# Shaping a minibinder against Rhodococcus phosphatidate cytidylyltransferase

A lone methionine, set among leucines and alanines, marked the largely hydrophobic, helical site on the target, phosphatidate cytidylyltransferase from Rhodococcus. In the starting design, a 94-residue minibinder, the second and third helices both lay against it.

Target sequence: MPEPPAKADGFAAHDVRWRPLLLGTLCGAVAMFAFSPVHVAAIGSALTLLGIAEFSWHSRRLGADLASAGLGVLAPSMVPTLQLLLASL

Starting design: SHSPYGDMIEASFNIPAELFERIMERKARREAEGAPELSPDEENAAALLDFMELLAEKAGPDLAEFLLEHQIAHAGMEYPLFYEVYEIFRARHQ

Modelled complex:
């Protein structure tokens, strides 16, 4: 068995928690009714990177939750954000 | 900001601008080379690949691939070129 990722490794795909992921996906999809996809994607990106940092520097549990939720928020907002950026060209 | 959290917040706000730059650079390069204009679906796929490469730089290709897999599960048949993007991304990062 490889070294437990909880000790030295950064946040990876096997650290993703399904409940925050699904919650983030749902919240991101709903948020796009009230906010621009660019803003929703920015929030998702921030949650992901902050979660990665929290995972590495403080609480692995909170970090995994935040990063997983951030990835979830990115899922519904990523393509609409790309479409918006391309339309602005 | 000189905290880890402050640095990550700044990096997050730079992501849209970095993505826009990548898209523009690729479009300019294709135009200069005389490449055919991409269809809207092809452009969306190319831009998605640009975004995935940027995410791979920031968070590692393992997480970028995971997000792409989650995208496919979430919206796969809506954007048929996602499977092509997935295969291209995996091939680059083996």
């Amino acid at each position: 068995m490889p070294e437990p990722p909880a000790k030295a490794d950064g946040f990876a795909a096997h650290d993703v928690r399904w409940r925050p992921l699904l919650l983030g996906t749902l919240c991101g999809a709903v948020a796009m009714f009230a906010f621009s996809p660019v803003h929703v994607a920015a929030i998702g990106s921030a949650l992901t990177l902050l979660g990665i940092a929290e995972f590495s520097w403080h609480s692995r549990r909170l970090g995994a939750d935040l990063a997983s939720a951030g990835l979830g928020v990115l899922a519904p907002s990523m393509v609409p954000t790309l479409q918006l950026l391309l339309a602005s060209l | 900001s000189h905290s880890p959290y402050g640095d990550m917040i700044e990096a997050s706000f730079n992501i849209p601008a970095e993505l826009f730059e990548r898209i523009m650079e690729r479009k300019a390069r294709r135009e200069a080379e005389g490449a055919p204009e991409l269809s809207p679906d092809e452009e969306n796929a190319a831009a998605l690949l640009d975004f995935m490469e940027l995410l791979a730089e920031k968070a590692g290709p393992d997480l970028a691939e995971f997000l792409l897999e989650h995208q496919i599960a979430h919206a796969g048949m809506e954007y048929p070129l996602f499977y092509e993007v997935y295969e291209i991304f995996r091939a680059r990062h083996q």

All structures were modelled, and their effects on binding were computed rather than measured. Each mutant was made from, and compared with, the best design so far, called the parent.

## Helices 1 and 2 and the start of helix 3

The first replacement, M8A, shortened a methionine on binder helix 1 that rested against target L49 and A53. Predicted binding was far weaker. The mutant could not be placed reliably on the target, so its contacts were unknown. This parent may have depended on methionine's reach to cover that nonpolar patch.

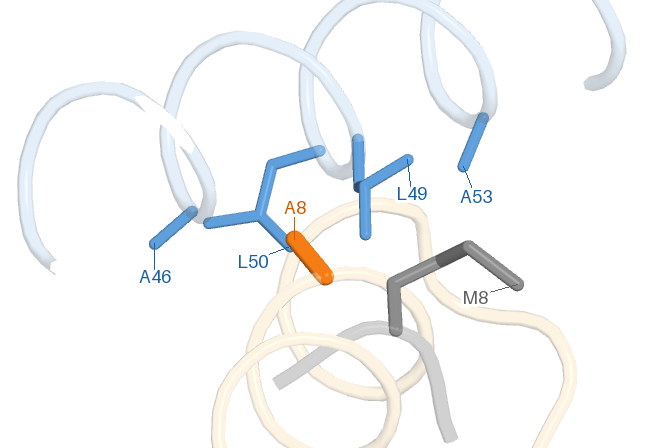
M8A, overlaid on the parent's pose near target A46, L49, L50 and A53, with the old side chain gray, the new one orange and target residues blue. Dashes in these pictures mark polar contacts in a single prediction; the text counts only contacts that most of the models share.

K58W put a large aromatic ring on binder helix 2, where lysine had only grazed target L49. The mutant ranked lower, and its position on the target was uncertain. A hydrophobic group might seem suited to a nearby leucine, but the flexible, charged lysine was perhaps better at this margin of the interface.

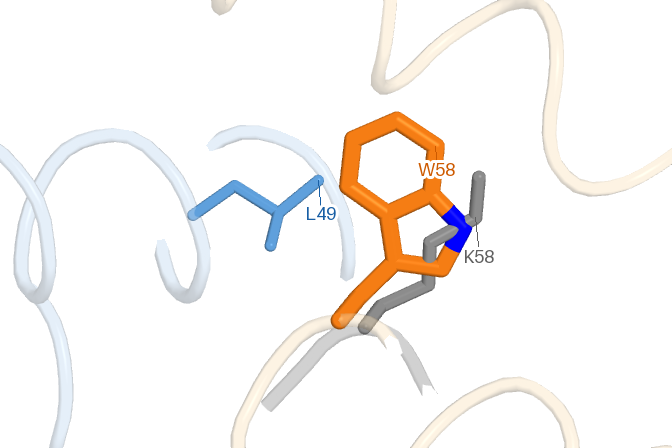
K58W beside target L49.

On helix 3, binder D62 formed a hydrogen bond to the backbone of target A13, and D62V exchanged it for valine. This mutant scored far below the parent and gave no dependable complex. Valine's side chain cannot form hydrogen bonds, so a polar anchor was probably lost.

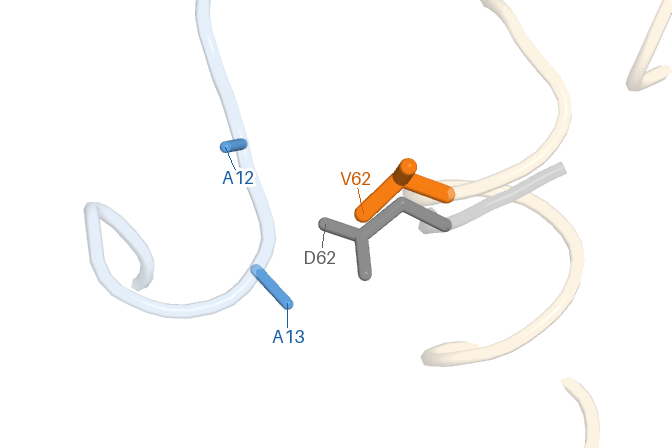
D62V with target A12 and A13.

K58V placed a short, branched side chain at the binder position that skirted target L49. It was expected to be a much weaker binder, and no clear binding arrangement emerged. Since large and small hydrophobic residues both fell short, size alone seemed an unlikely cause. Lysine's charge or its compatibility with a helix may have mattered.

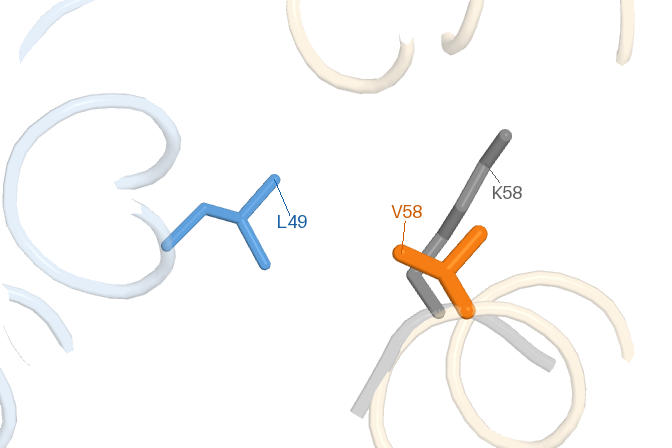
K58V beside target L49.

Binder K27, on helix 1, leaned on target L89, and K27N replaced it with asparagine. The mutant ranked far lower, with no trustworthy placement. Lysine has a long hydrocarbon stem that can lie against a leucine while its charge stays in water, a combination that asparagine probably could not reproduce.

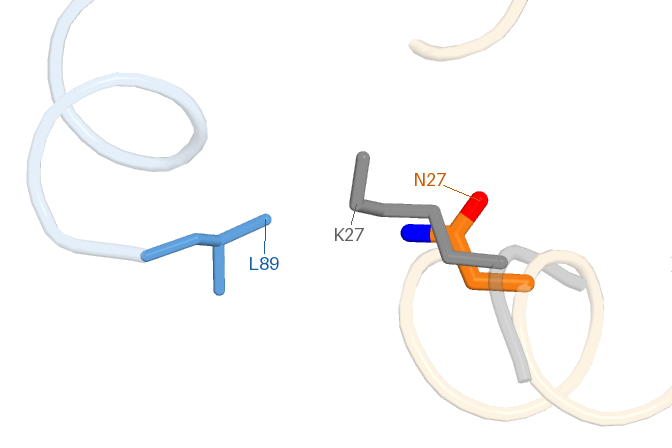
K27N, overlaid on the parent's pose, with target L89.

## Helix 3 and the middle of helix 1

F66M removed a binder ring that nestled among target A13, V16, L21 and L71. The mutant was predicted to bind far more weakly, and its contacts could not be assigned. Methionine is also hydrophobic, which suggested that this patch favored the broad, rigid shape of phenylalanine.

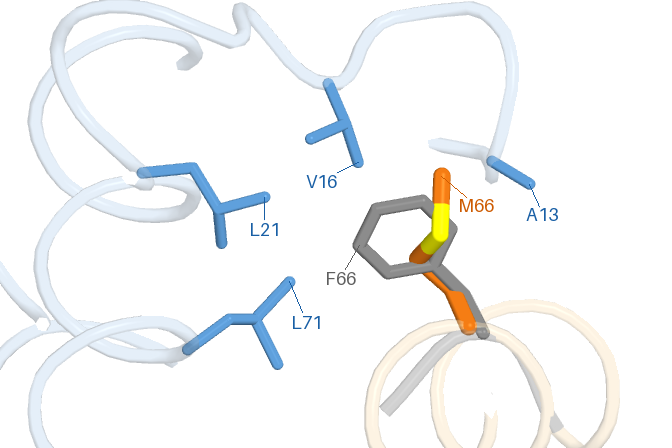
F66M among target A13, V16, L21 and L71.

D62I substituted isoleucine for the binder aspartate that bonded to the backbone of target A13. It scored below the parent and lacked a convincing pose. As with valine, added hydrocarbon apparently did not make up for the missing hydrogen bond.

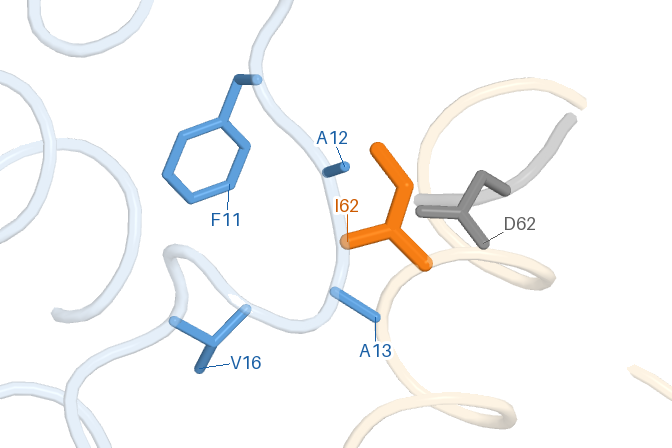
D62I with target F11, A12, A13 and V16.

I15L moved a branch point in a binder side chain that lightly brushed target S45 and L49. Predicted binding was weaker, and the complex was poorly defined. The faint original contacts did not explain this sensitivity.

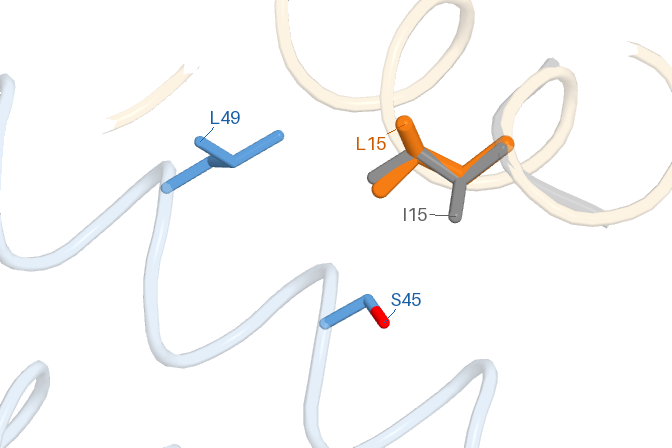
I15L near target S45 and L49.

Binder H74, on helix 3, sat just within reach of target T25, A75 and P76. H74L turned it into leucine. The mutant ranked far higher and became the parent.

The new leucine settled against target T25. Elsewhere, binder F51 traded target L82 for T81, while binder L19 lost target L82 and binder L48 lost target M78. Leucine plausibly suited the threonine's methyl group better than a polar ring did, although the wider rearrangement may also have contributed.

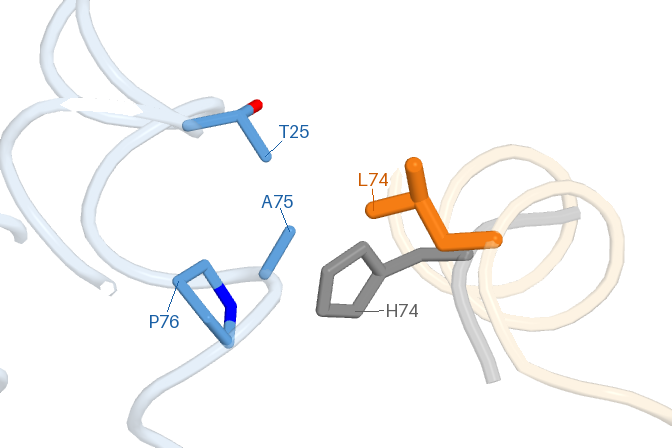
H74L with target T25, A75 and P76.

In the parent carrying H74L, binder F66 touched target A13, V16 and L21. F66A cut it back to a methyl group. The result scored far below the parent, and no reliable pose was found. Together with F66M, this pointed to a need for the full ring.

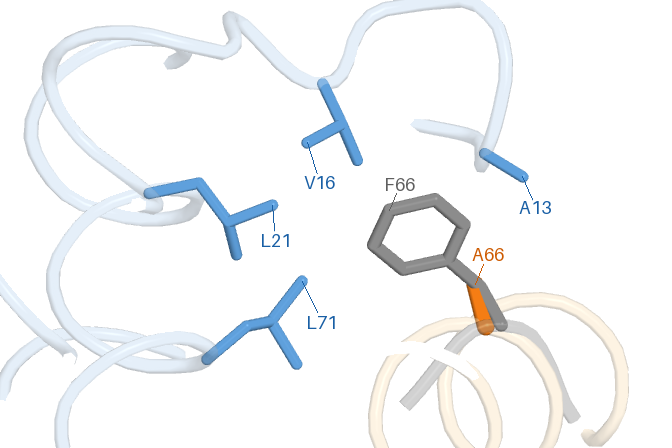
F66A, overlaid on the parent's pose, with target A13, V16, L21 and L71.

## The target's leucine-rich C-terminal stretch

L55F enlarged a residue on binder helix 2 that made only glancing contact with target L74. The mutant was expected to be a weaker binder.

Its ring reached target T48, L71 and L74. Binder F66 also regained target L71, and binder H70 and L74 met target A75. However, binder P16, F20 and F51 lost their contacts with target V38, L85 and T81, respectively. The extra bulk may have improved local packing at the expense of the overall fit.

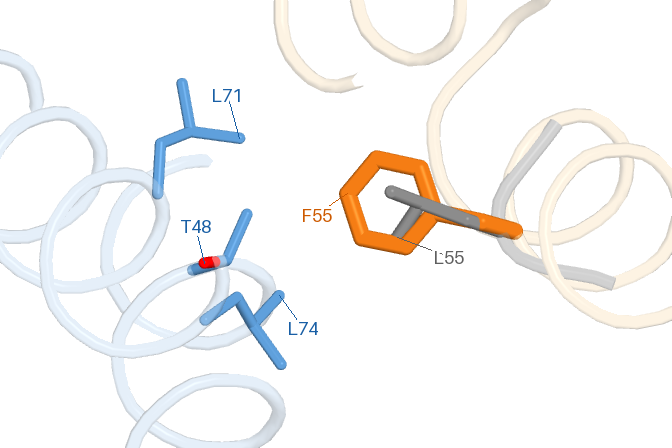
L55F with target T48, L71 and L74.

K27I exchanged the binder lysine lying along target L89 for isoleucine. It ranked below the parent. Isoleucine scarcely reached L89, although binder L48 recovered its contact with target M78. With asparagine also disfavored, length appeared to matter more here than hydrophobicity.

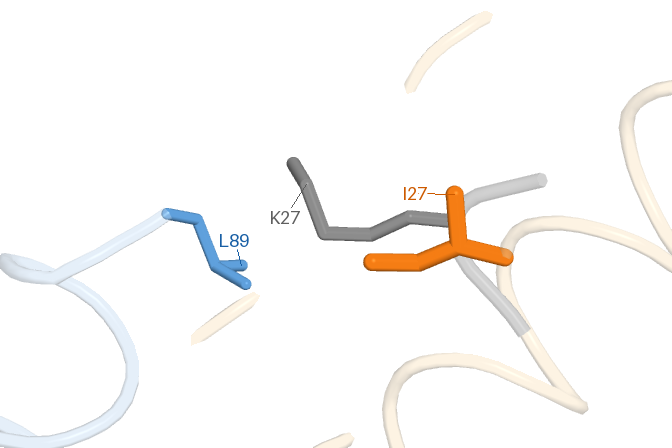
K27I beside target L89.

## Along the face of helix 1

I15F introduced a ring where the binder's isoleucine skimmed target S45 and L49. Predicted binding was much weaker. The ring made only marginal contact with S45. Binder L48 and Q71 picked up target M78, while binder M52 lost it and binder F51 lost target T81. Given the leucine result, isoleucine's particular shape may have helped seat this helix.

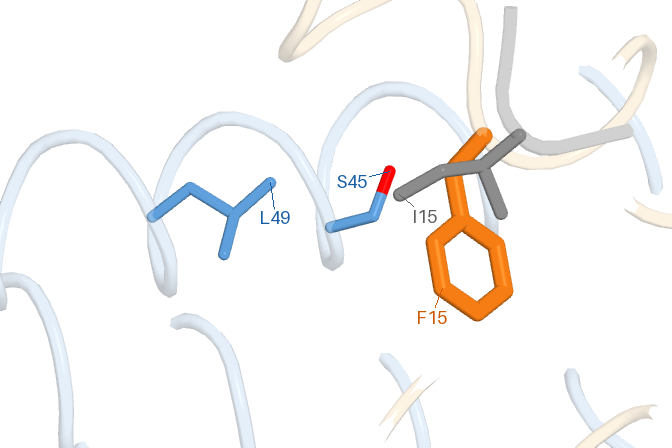
I15F near target S45 and L49.

S12G removed the side chain of a binder serine that pressed against target S45 and A46. This mutant was predicted to bind more tightly, and S12G was carried forward with H74L.

Glycine only brushed target A42, S45, A46 and L49. Binder F13, however, now met target A42 and I43, and binder P4 reached target W57, while binder M52 lost target M78. Glycine usually costs helix stability, but it also lets helices approach closely, which probably brought other side chains into play.

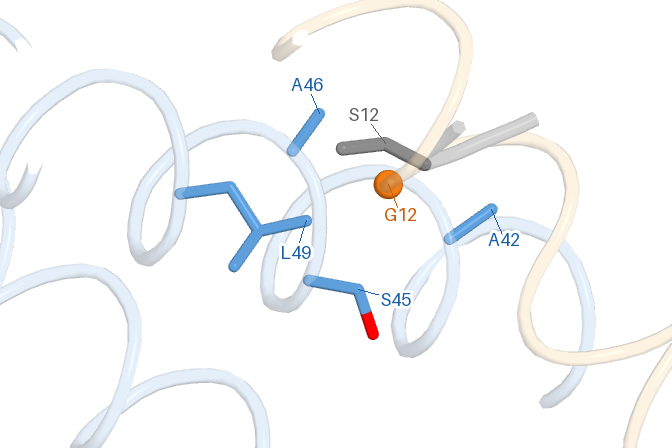
S12G with target A42, S45, A46 and L49.

M8A was then made in the new parent, where the binder methionine still lay against target L49 and A53. The mutant ranked about level with the parent and was not kept. Alanine retained the contact with L49 alone. The same replacement had been very costly in the starting design, so the packing gained with H74L and S12G may have reduced the reliance on methionine.

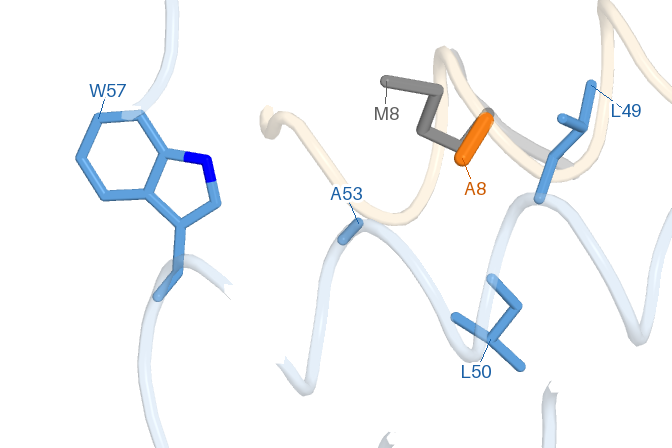
M8A with target L49, L50, A53 and W57.

M24K put lysine in place of a binder methionine touching target L89. Predicted binding was essentially unchanged, and the parent was retained. Lysine preserved the contact, presumably because its hydrocarbon stem could stand in for methionine.

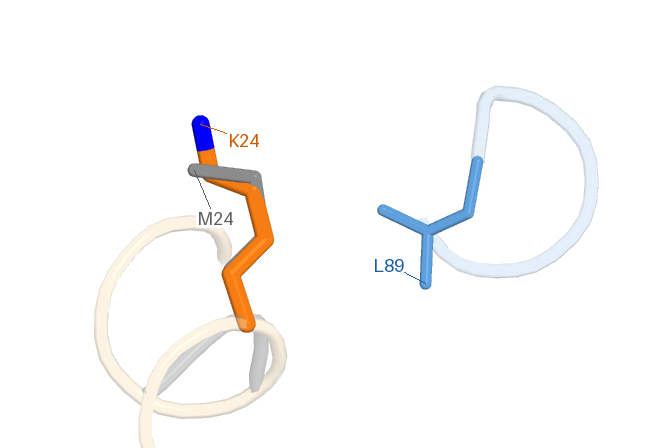
M24K beside target L89.

## What the target wanted from a binder

The best design of the series carried H74L and S12G. It ranked far above the start, and its interface was predicted with confidence.

Final design: SHSPYGDMIEAGFNIPAELFERIMERKARREAEGAPELSPDEENAAALLDFMELLAEKAGPDLAEFLLEHQIALAGMEYPLFYEVYEIFRARHQ

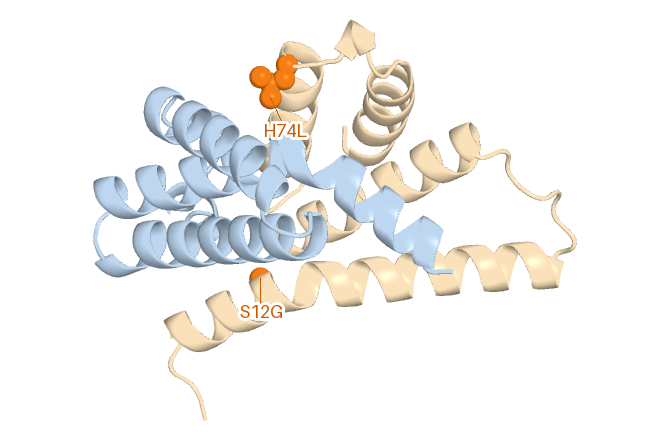
The whole final complex, with the target pale blue, the binder pale orange and the replacements S12G and H74L as orange spheres.

The predictions favored a broad hydrophobic face with a few polar anchors. Binder F51, L55 and L67 surrounded target M78, binder F66 covered target A13, V16 and L21, and binder L74 met target T25. Hydrogen bonds joined binder D62 and Q71 to the target backbone at A13 and A75, binder H70 to target T25, and binder Y5 to target E54 and H58. Of these anchors, only D62 was varied.

Among the binder residues compared, the predictions preferred leucine at 74, glycine at 12, an aromatic ring at 66, a hydrogen-bonding aspartate at 62, isoleucine at 15, and long, flexible lysines at 27 and 58. In the final background, position 24 tolerated lysine and position 8 tolerated alanine, though methionine at 8 was the safer choice across parents.

The predictions disfavored added rings at binder positions 15 and 55, shorter side chains at 27, and hydrophobic replacements at 58 and 62. Even on this nonpolar target, they appeared to reward close fit more than extra hydrophobic bulk.